# Substitutions in a nanobody against a PqqD family protein

The target is a PqqD family protein from Polyangiaceae: MTEPRLPRPNPQVLFTELDDGTGVLLHLDTKFYFTLNAAAVIVWKSLAEPIAEPGVIAERITSLFRVDRETAARDVDSVLREMLEDGLVLPA

The starting binder is this nanobody, numbered sequentially along the chain: QVQLVETGGGLVQPGGSLRLSCTASGFTISDHSMNWVRQAPGKGLEWLSGISGGSGRTYYVDSVKGRFTISRDNAKNTLYLQMNSLQPDDTAVYFCARIEWSDAPIYRNEPYWGQGTQVTVSS

Backbone model:
Amino acid sequence: MTEPRLPRPNPQVLFTELDDGTGVLLHLDTKFYFTLNAAAVIVWKSLAEPIAEPGVIAERITSLFRVDRETAARDVDSVLREMLEDGLVLPA
Amino acid sequence: QVQLVETGGGLVQPGGSLRLSCTASGFTISDHSMNWVRQAPGKGLEWLSGISGGSGRTYYVDSVKGRFTISRDNAKNTLYLQMNSLQPDDTAVYFCARIEWSDAPIYRNEPYWGQGTQVTVSS
Repeated sequence: MTEPRLPRPNPQVLFTELDDGTGVLLHLDTKFYFTLNAAAVIVWKSLAEPIAEPGVIAERITSLFRVDRETAARDVDSVLREMLEDGLVLPA
Repeated sequence: QVQLVETGGGLVQPGGSLRLSCTASGFTISDHSMNWVRQAPGKGLEWLSGISGGSGRTYYVDSVKGRFTISRDNAKNTLYLQMNSLQPDDTAVYFCARIEWSDAPIYRNEPYWGQGTQVTVSS
């Protein structure tokens, strides 16, 4: 029984959450800025938690944002893939 | 080439005021969302204020609303941050940045970021 391991936040990435629930990431090495909508902020913050499964993140998204589960799961996967490509998160 | 240069920082007493300037070259600031962010010693990046391209609608985090005013002078291609009622917690390096906001879950911006200007608020 092998659970997929989620990537981990890169310690060289600074995160600021705004009052409206959106956020900004700054990659200190590359200097790229990334804006996150409210759902992506939930994804980012969830990666620092001991929960280790994309499905839990997708459930949080469906409970908060009135999207269906399949859409939330695809969006979480897409966001995680982009975060990996941009070095915002590190492989497990 | 895109460049952003911040000026106007310095040492000021609590309750004082400063105006920061950010001169842009290589692009027209009124076509883009322009923002002020800061980083206090040993802290993360904090977004403070933005002004939208075109319309010039302004946005502020609650902690600076009423004290800070973002503006731009399109003829000088310059962004400003007027900071009033400064307190020691406002001590930081202040950066201007071109950060586009999007409905997309994650949106990558090019690293158009100035070198920063130091603001120190101390008695």

All structures and effects on binding described here come from computation rather than experiment.

## 1. P105->D and R108->S

Binder P105 shares a backbone hydrogen bond with target N37 and touches V79, while binder R108 lies against target F32 and F34 and forms a salt bridge with D86. What do aspartate and serine do in their place?

Predicted binding is greatly reduced, and the model finds no reliable pose. Losing the salt bridge while adding negative charge near an acidic helix may explain it.

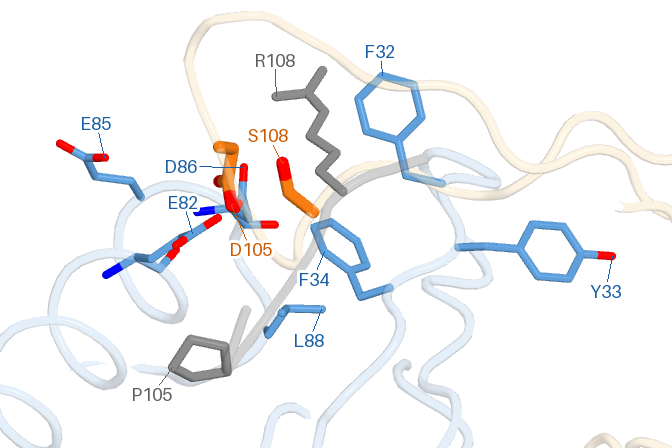
P105->D and R108->S are overlaid on the baseline pose near target F32, F34 and D86, with old side chains gray, new ones orange and target residues blue. Here and below, any dashes link polar atoms that lie close in one sampled model; only those that persist from model to model count as bonds in the text.

## 2. P105->A and N109->D

Binder P105 touches target V79, and binder N109 rests on target Y33, bonding to it backbone to backbone. How do alanine and aspartate compare?

The variant is far less likely to bind, by the model, and has no dependable placement. Aspartate resembles asparagine in shape, so its charge beside an aromatic ring is a plausible cause.

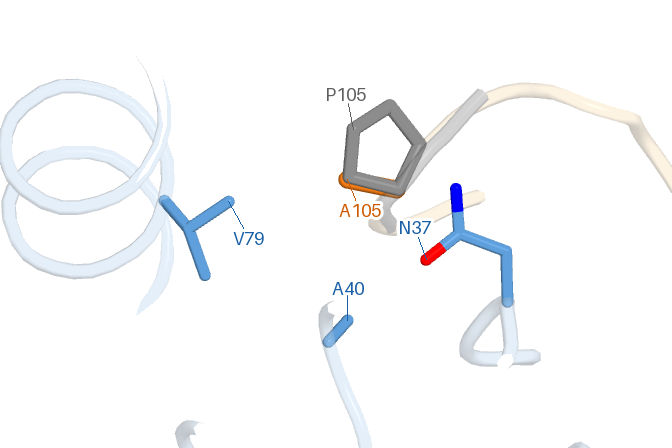
P105->A is shown with target N37, A40 and V79.

## 3. W101->F and Y107->F

Binder W101 covers target L18, G23, V24 and T35, and binder Y107 pairs with the backbone of target T35. What if both become phenylalanine?

Predicted binding is essentially unchanged, so the starting design remains the baseline. F101 loses only target G23, F107 keeps the backbone bond, and binder V37 now reaches target Y33. A smaller ring seems sufficient at 101, and the hydroxyl at 107 looks dispensable.

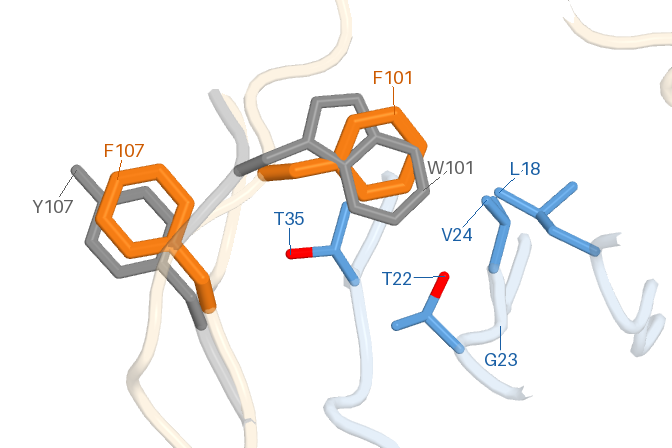
W101->F and Y107->F appear with target L18, G23, V24 and T35.

## 4. E100->Y and R108->W

Binder E100 only grazes target T35, whereas binder R108 engages target F32, F34 and D86. How do two aromatic replacements fare?

They are predicted to impair binding severely, leaving no trustworthy pose. Tryptophan could cover the target's phenylalanines, but it cannot replace the salt bridge, which may be the greater need.

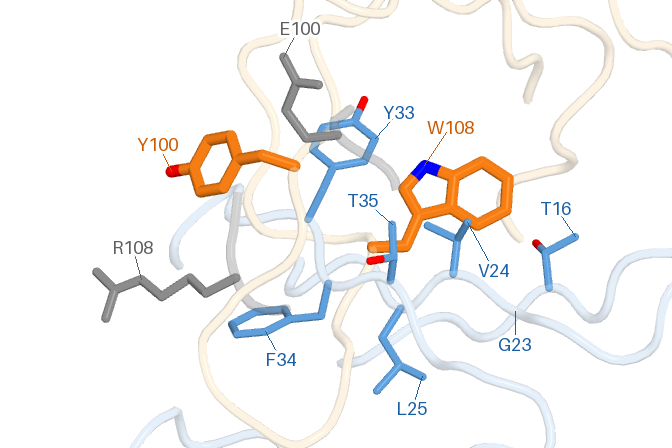
E100->Y and R108->W are overlaid on the baseline pose near target V24, Y33, F34 and T35.

## 5. W101->F and Y107->H

Binder W101 sits on the target patch around L18 and V24, and binder Y107 bonds to target T35. What happens when phenylalanine at 101 comes with histidine at 107?

Predicted binding stays about the same, and the baseline is kept. F101 again contacts target L18, V24 and T35, and H107 preserves the backbone bond. That bond uses no side-chain atoms, which probably lets different rings serve.

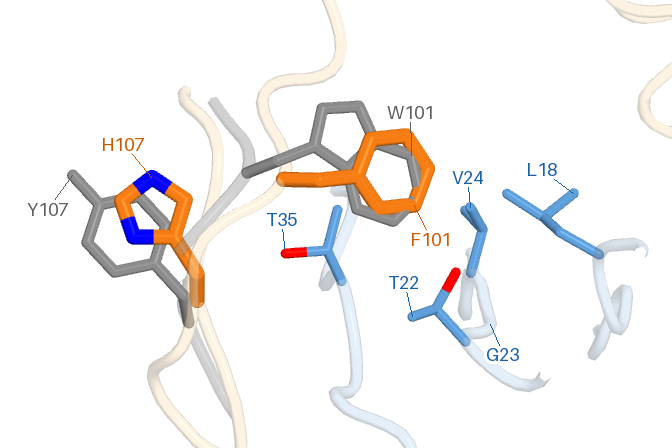
W101->F and Y107->H are drawn with target L18, V24 and T35.

## 6. I106->N and Y107->H

Binder I106 nestles among target F34, L36 and M83, next to the backbone bond from binder Y107 to target T35. What follows from asparagine and histidine here?

Predicted binding falls sharply, with no credible pose. Since H107 is tolerated in trial 5, the likelier cause is the polar amide of N106 facing a hydrophobic patch.

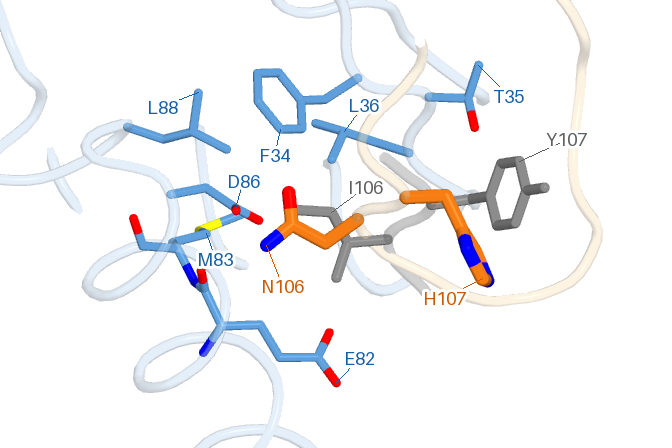
I106->N and Y107->H are shown with target F34, T35, L36 and M83.

## 7. A97->S and P105->A

Binder A97 touches target Y33, and binder P105 meets target N37 and V79. What is the effect of adding a hydroxyl to one and removing the ring from the other?

Predicted binding is improved, and both substitutions enter the baseline. S97 still rests on target Y33 and adds a hydrogen bond to it. A105 keeps the bond to target N37 but loses V79, while binder W47 gains target T16. The new bond or a more flexible loop could be responsible.

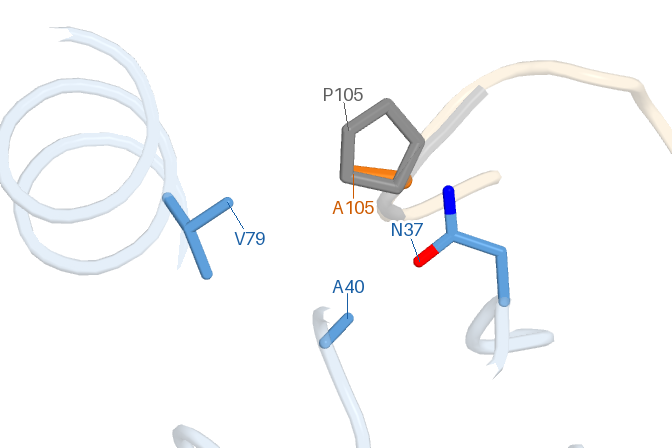
P105->A appears beside target N37, A40 and V79.

## 8. I99->L and E110->R

Binder I99 lies against target V24, Y33 and T35, while binder E110 brushes target F32. Do a shifted branch and a reversed charge matter?

The pair is predicted to impair binding and is dropped. L99 touches the same target residues, and R110 makes no lasting contact, so the contacts offer little explanation.

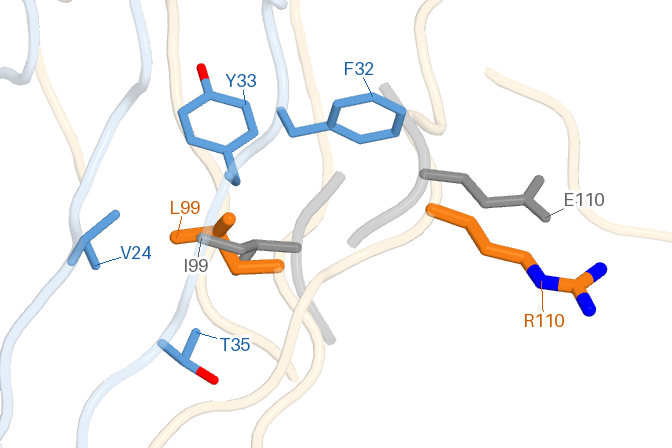
I99->L and E110->R are drawn with target V24, F32, Y33 and T35.

## 9. I99->L and N109->L

Binder I99 and N109 both touch target Y33, and N109 also pairs with its backbone. How does leucine serve at both positions?

By the model, this variant is much less likely to bind, and its placement is uncertain. L99 retains a pose in trial 8, which suggests that leucine at 109 disturbs the backbone pairing.

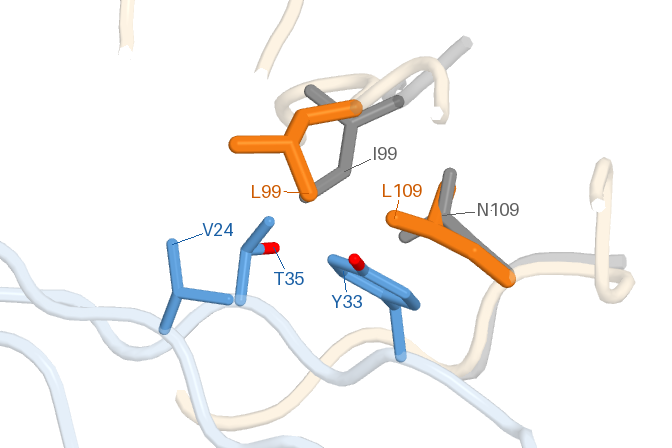
I99->L and N109->L are shown with target V24, Y33 and T35.

## 10. A105->T and Y107->R

Binder A105 and Y107 form backbone bonds with target N37 and T35, respectively. What do threonine and arginine change?

Predicted binding is greatly reduced, and no convincing complex emerges. Side chains seem to matter even where the contact runs through the backbone. The polar branch of T105 or the charge of R107 could unsettle the loop.

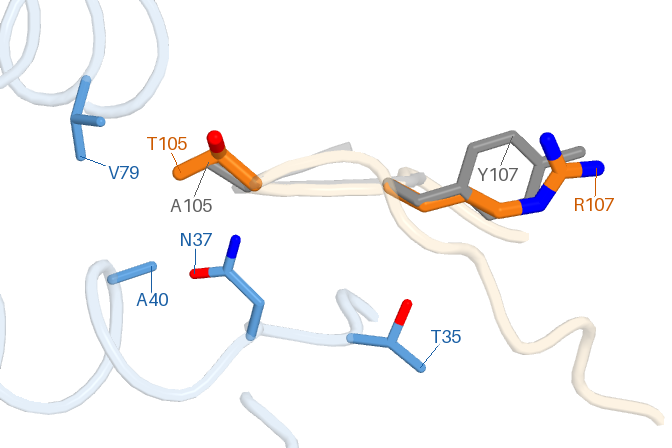
A105->T and Y107->R appear with target T35, N37, A40 and V79.

## 11. S97->G and N109->G

Binder S97 and N109 each touch target Y33 and hydrogen-bond to it. What if both lose their side chains?

Predicted binding is reduced, so the baseline stands. G97 has no stable contact, and G109 keeps only its backbone bond. Binder R98 and E100 gain backbone bonds to target Y33, while binder I99 loses target V24. The added bonds apparently cannot offset thinner packing around the tyrosine and a looser loop.

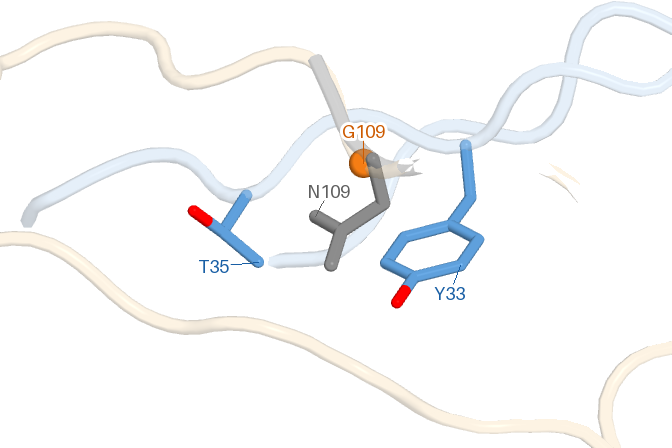
N109->G is shown beside target Y33 and T35.

## 12. S97->I and A105->L

Binder S97 touches and hydrogen-bonds to target Y33, and binder A105 offers only a backbone bond to target N37. How do larger hydrophobic side chains compare?

They are predicted to improve binding, and the variant becomes the baseline. I97 gives up the hydrogen bond but stays against target Y33. L105 keeps its backbone bond and reaches target A40, D75 and V79. The binder backbone gains bonds from R98 to target Y33 and from D103 and A104 to target N37, though binder L45 loses target K31. Fuller packing may seat the loop better, but neither substitution is tested alone.

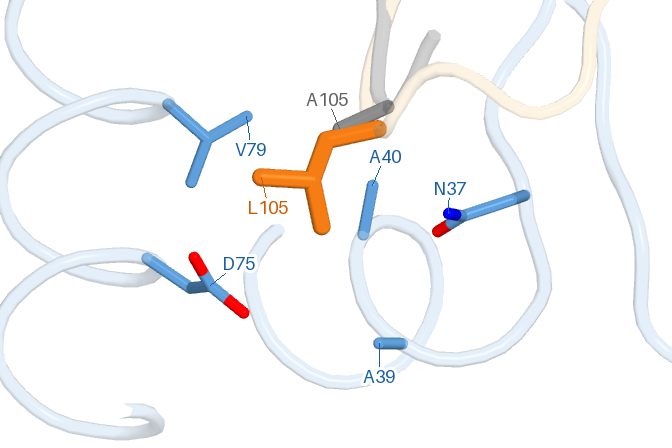
A105->L is drawn with target N37, A40, D75 and V79.

## 13. R98->L and I106->Q

The backbone of binder R98 bonds to target Y33, and binder I106 contacts target F34, L36, V79, E82 and M83. What comes of leucine and glutamine?

Modelled binding drops steeply, without a reliable pose. As in trial 6, an amide faces a largely hydrophobic patch, a likely cause, although R98->L may contribute.

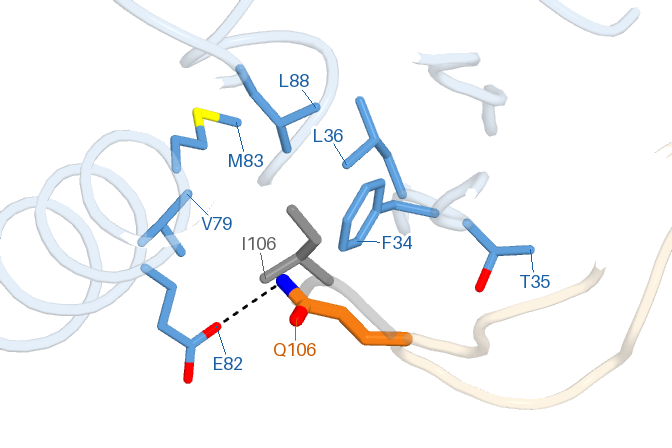
I106->Q appears among target F34, L36, V79, E82 and M83.

## 14. L105->P and E110->R

Binder L105 touches target A40, D75 and V79, while binder E110 now skims target Y33. What happens when proline returns alongside arginine at 110?

Predicted binding is about unchanged, and the baseline keeps L105 and E110. P105 retains target N37 and V79, and R110 remains peripheral. Binder D103 and A104 lose their bonds to target N37, while binder K65 gains a salt bridge with target D19, perhaps compensating. Leucine's extra reach seems optional, and the tolerance of R110 points tentatively to I99->L as the cost in trial 8.

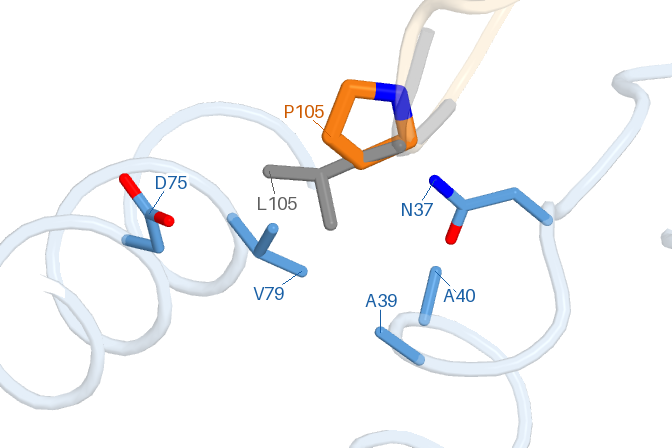
L105->P is shown with target N37, A40, D75 and V79.

## 15. W101->H and P111->L

Binder W101 spreads over target L18, T22, G23, V24 and T35, and binder P111 sits against target K31 and F32. How do histidine and leucine perform?

The model makes this variant far less likely to bind. H101 holds no steady contact, and L111 shifts to target Y33. Binder Q39 and L45 gain target L14, with L45 also reaching target T16, while binder L105 loses target A40. Histidine may be too polar for a patch that accepts phenylalanine, and losing proline may reshape the loop.

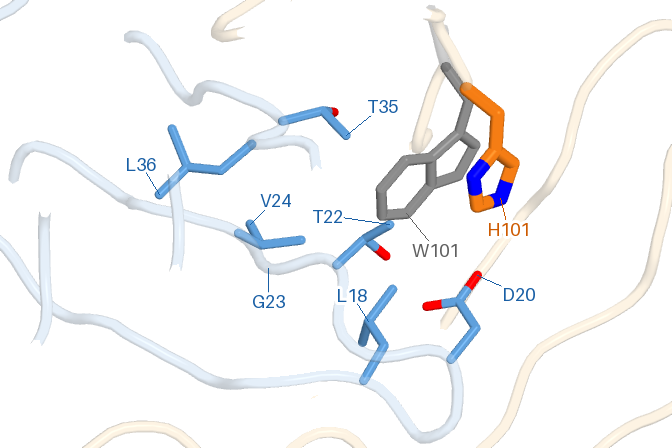
W101->H is drawn with target L18, T22, G23, V24 and T35.

## 16. R108->F and P111->D

Binder R108 contacts target F32, F34 and D86, and binder P111 contacts target K31 and F32. What do phenylalanine and aspartate bring?

They are predicted to impair binding heavily, and the pose is unresolved. Like serine and tryptophan, phenylalanine cannot form the salt bridge. That common loss suggests the charge matters, though each variant carries a second substitution.

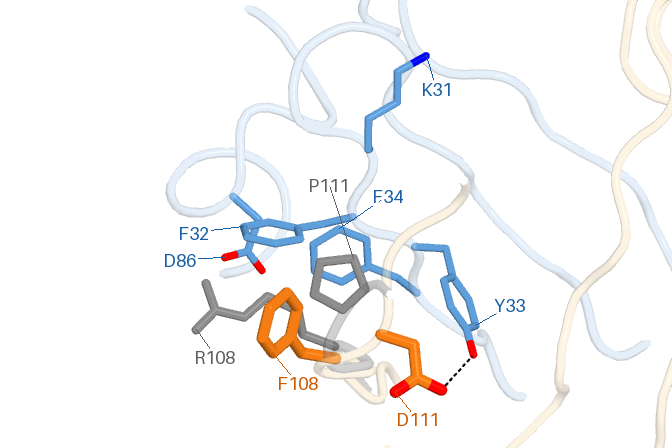
R108->F and P111->D appear with target K31, F32, F34 and D86.

## 17. I99->N and Y107->N

In this baseline, binder I99 lightly touches target V24, Y33 and T35, and binder Y107 pairs with target T35. What if both become asparagine?

Predicted binding is much reduced. N99 contacts target Y33 and T35 but not V24, and N107 keeps the backbone bond. Binder E100 and N109 gain hydrogen bonds to target T35 and Y33, respectively, but binder D103 and A104 release target N37, and binder L105 leaves target A40. The isoleucine and the ring may support the loop's shape more than their direct contacts suggest.

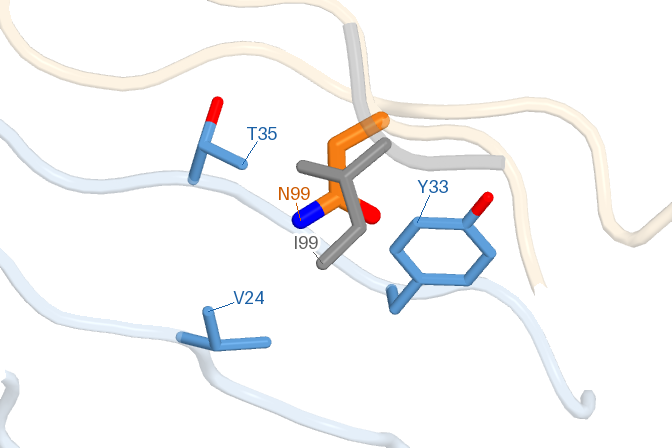
I99->N is shown with target V24, Y33 and T35.

## 18. I99->E and Y107->V

With binder I99 close to target V24, Y33 and T35, and binder Y107 bonded to target T35, how do glutamate and valine fare?

Binding is predicted to be far weaker, with no dependable pose, so the baseline holds. A charge beside nonpolar target side chains, the missing ring at 107, or both could account for it.

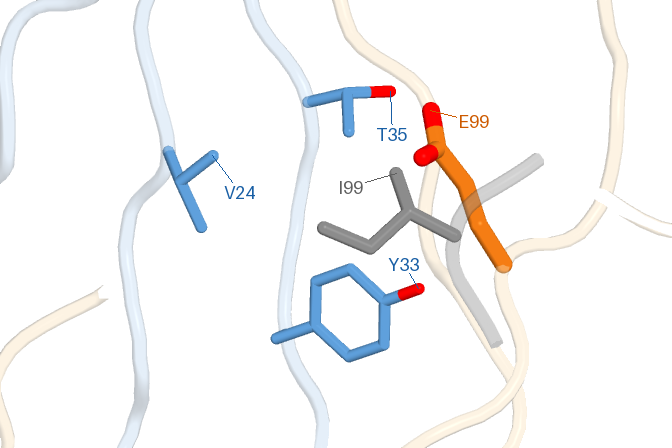
I99->E is drawn with target V24, Y33 and T35.

## The resulting design and what the target favors

The best design comes from trial 12 and differs from the start by A97->I and P105->L. Its predicted binding is greatly improved over the start, with moderate confidence in the modelled interface.

Its sequence is: QVQLVETGGGLVQPGGSLRLSCTASGFTISDHSMNWVRQAPGKGLEWLSGISGGSGRTYYVDSVKGRFTISRDNAKNTLYLQMNSLQPDDTAVYFCIRIEWSDALIYRNEPYWGQGTQVTVSS

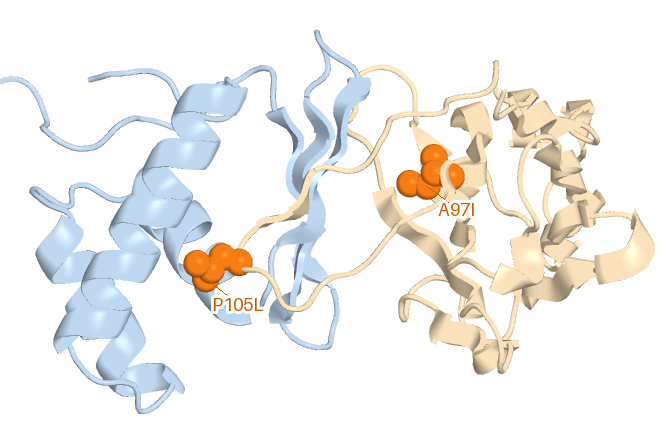
The whole final complex shows the target in pale blue and the binder in pale orange, with the side chains from A97->I and P105->L as orange spheres.

The predictions favor a binder whose CDR3 loop pairs its backbone at 105, 107 and 109 with target N37, T35 and Y33. Alongside that pairing, they favor hydrophobic I106 against target F34, L36 and M83, and positively charged R108 across target F32 and F34 to D86. Binder position 101 suits tryptophan or phenylalanine over target L18 and V24. Framework residues L45, W47 and W113 add packing around target L18 and L26.

On the binder, isoleucine at 97 does best in combination with leucine or proline at 105, and 107 accepts tyrosine, phenylalanine or histidine. The model favors keeping I99, N109 and P111, while 110 appears more permissive. It disfavors variants with polar residues at 99 or 106, histidine at 101, an uncharged 108, no ring at 107, or glycines at 97 and 109. Because every trial changes two residues, these preferences for individual positions remain inferences.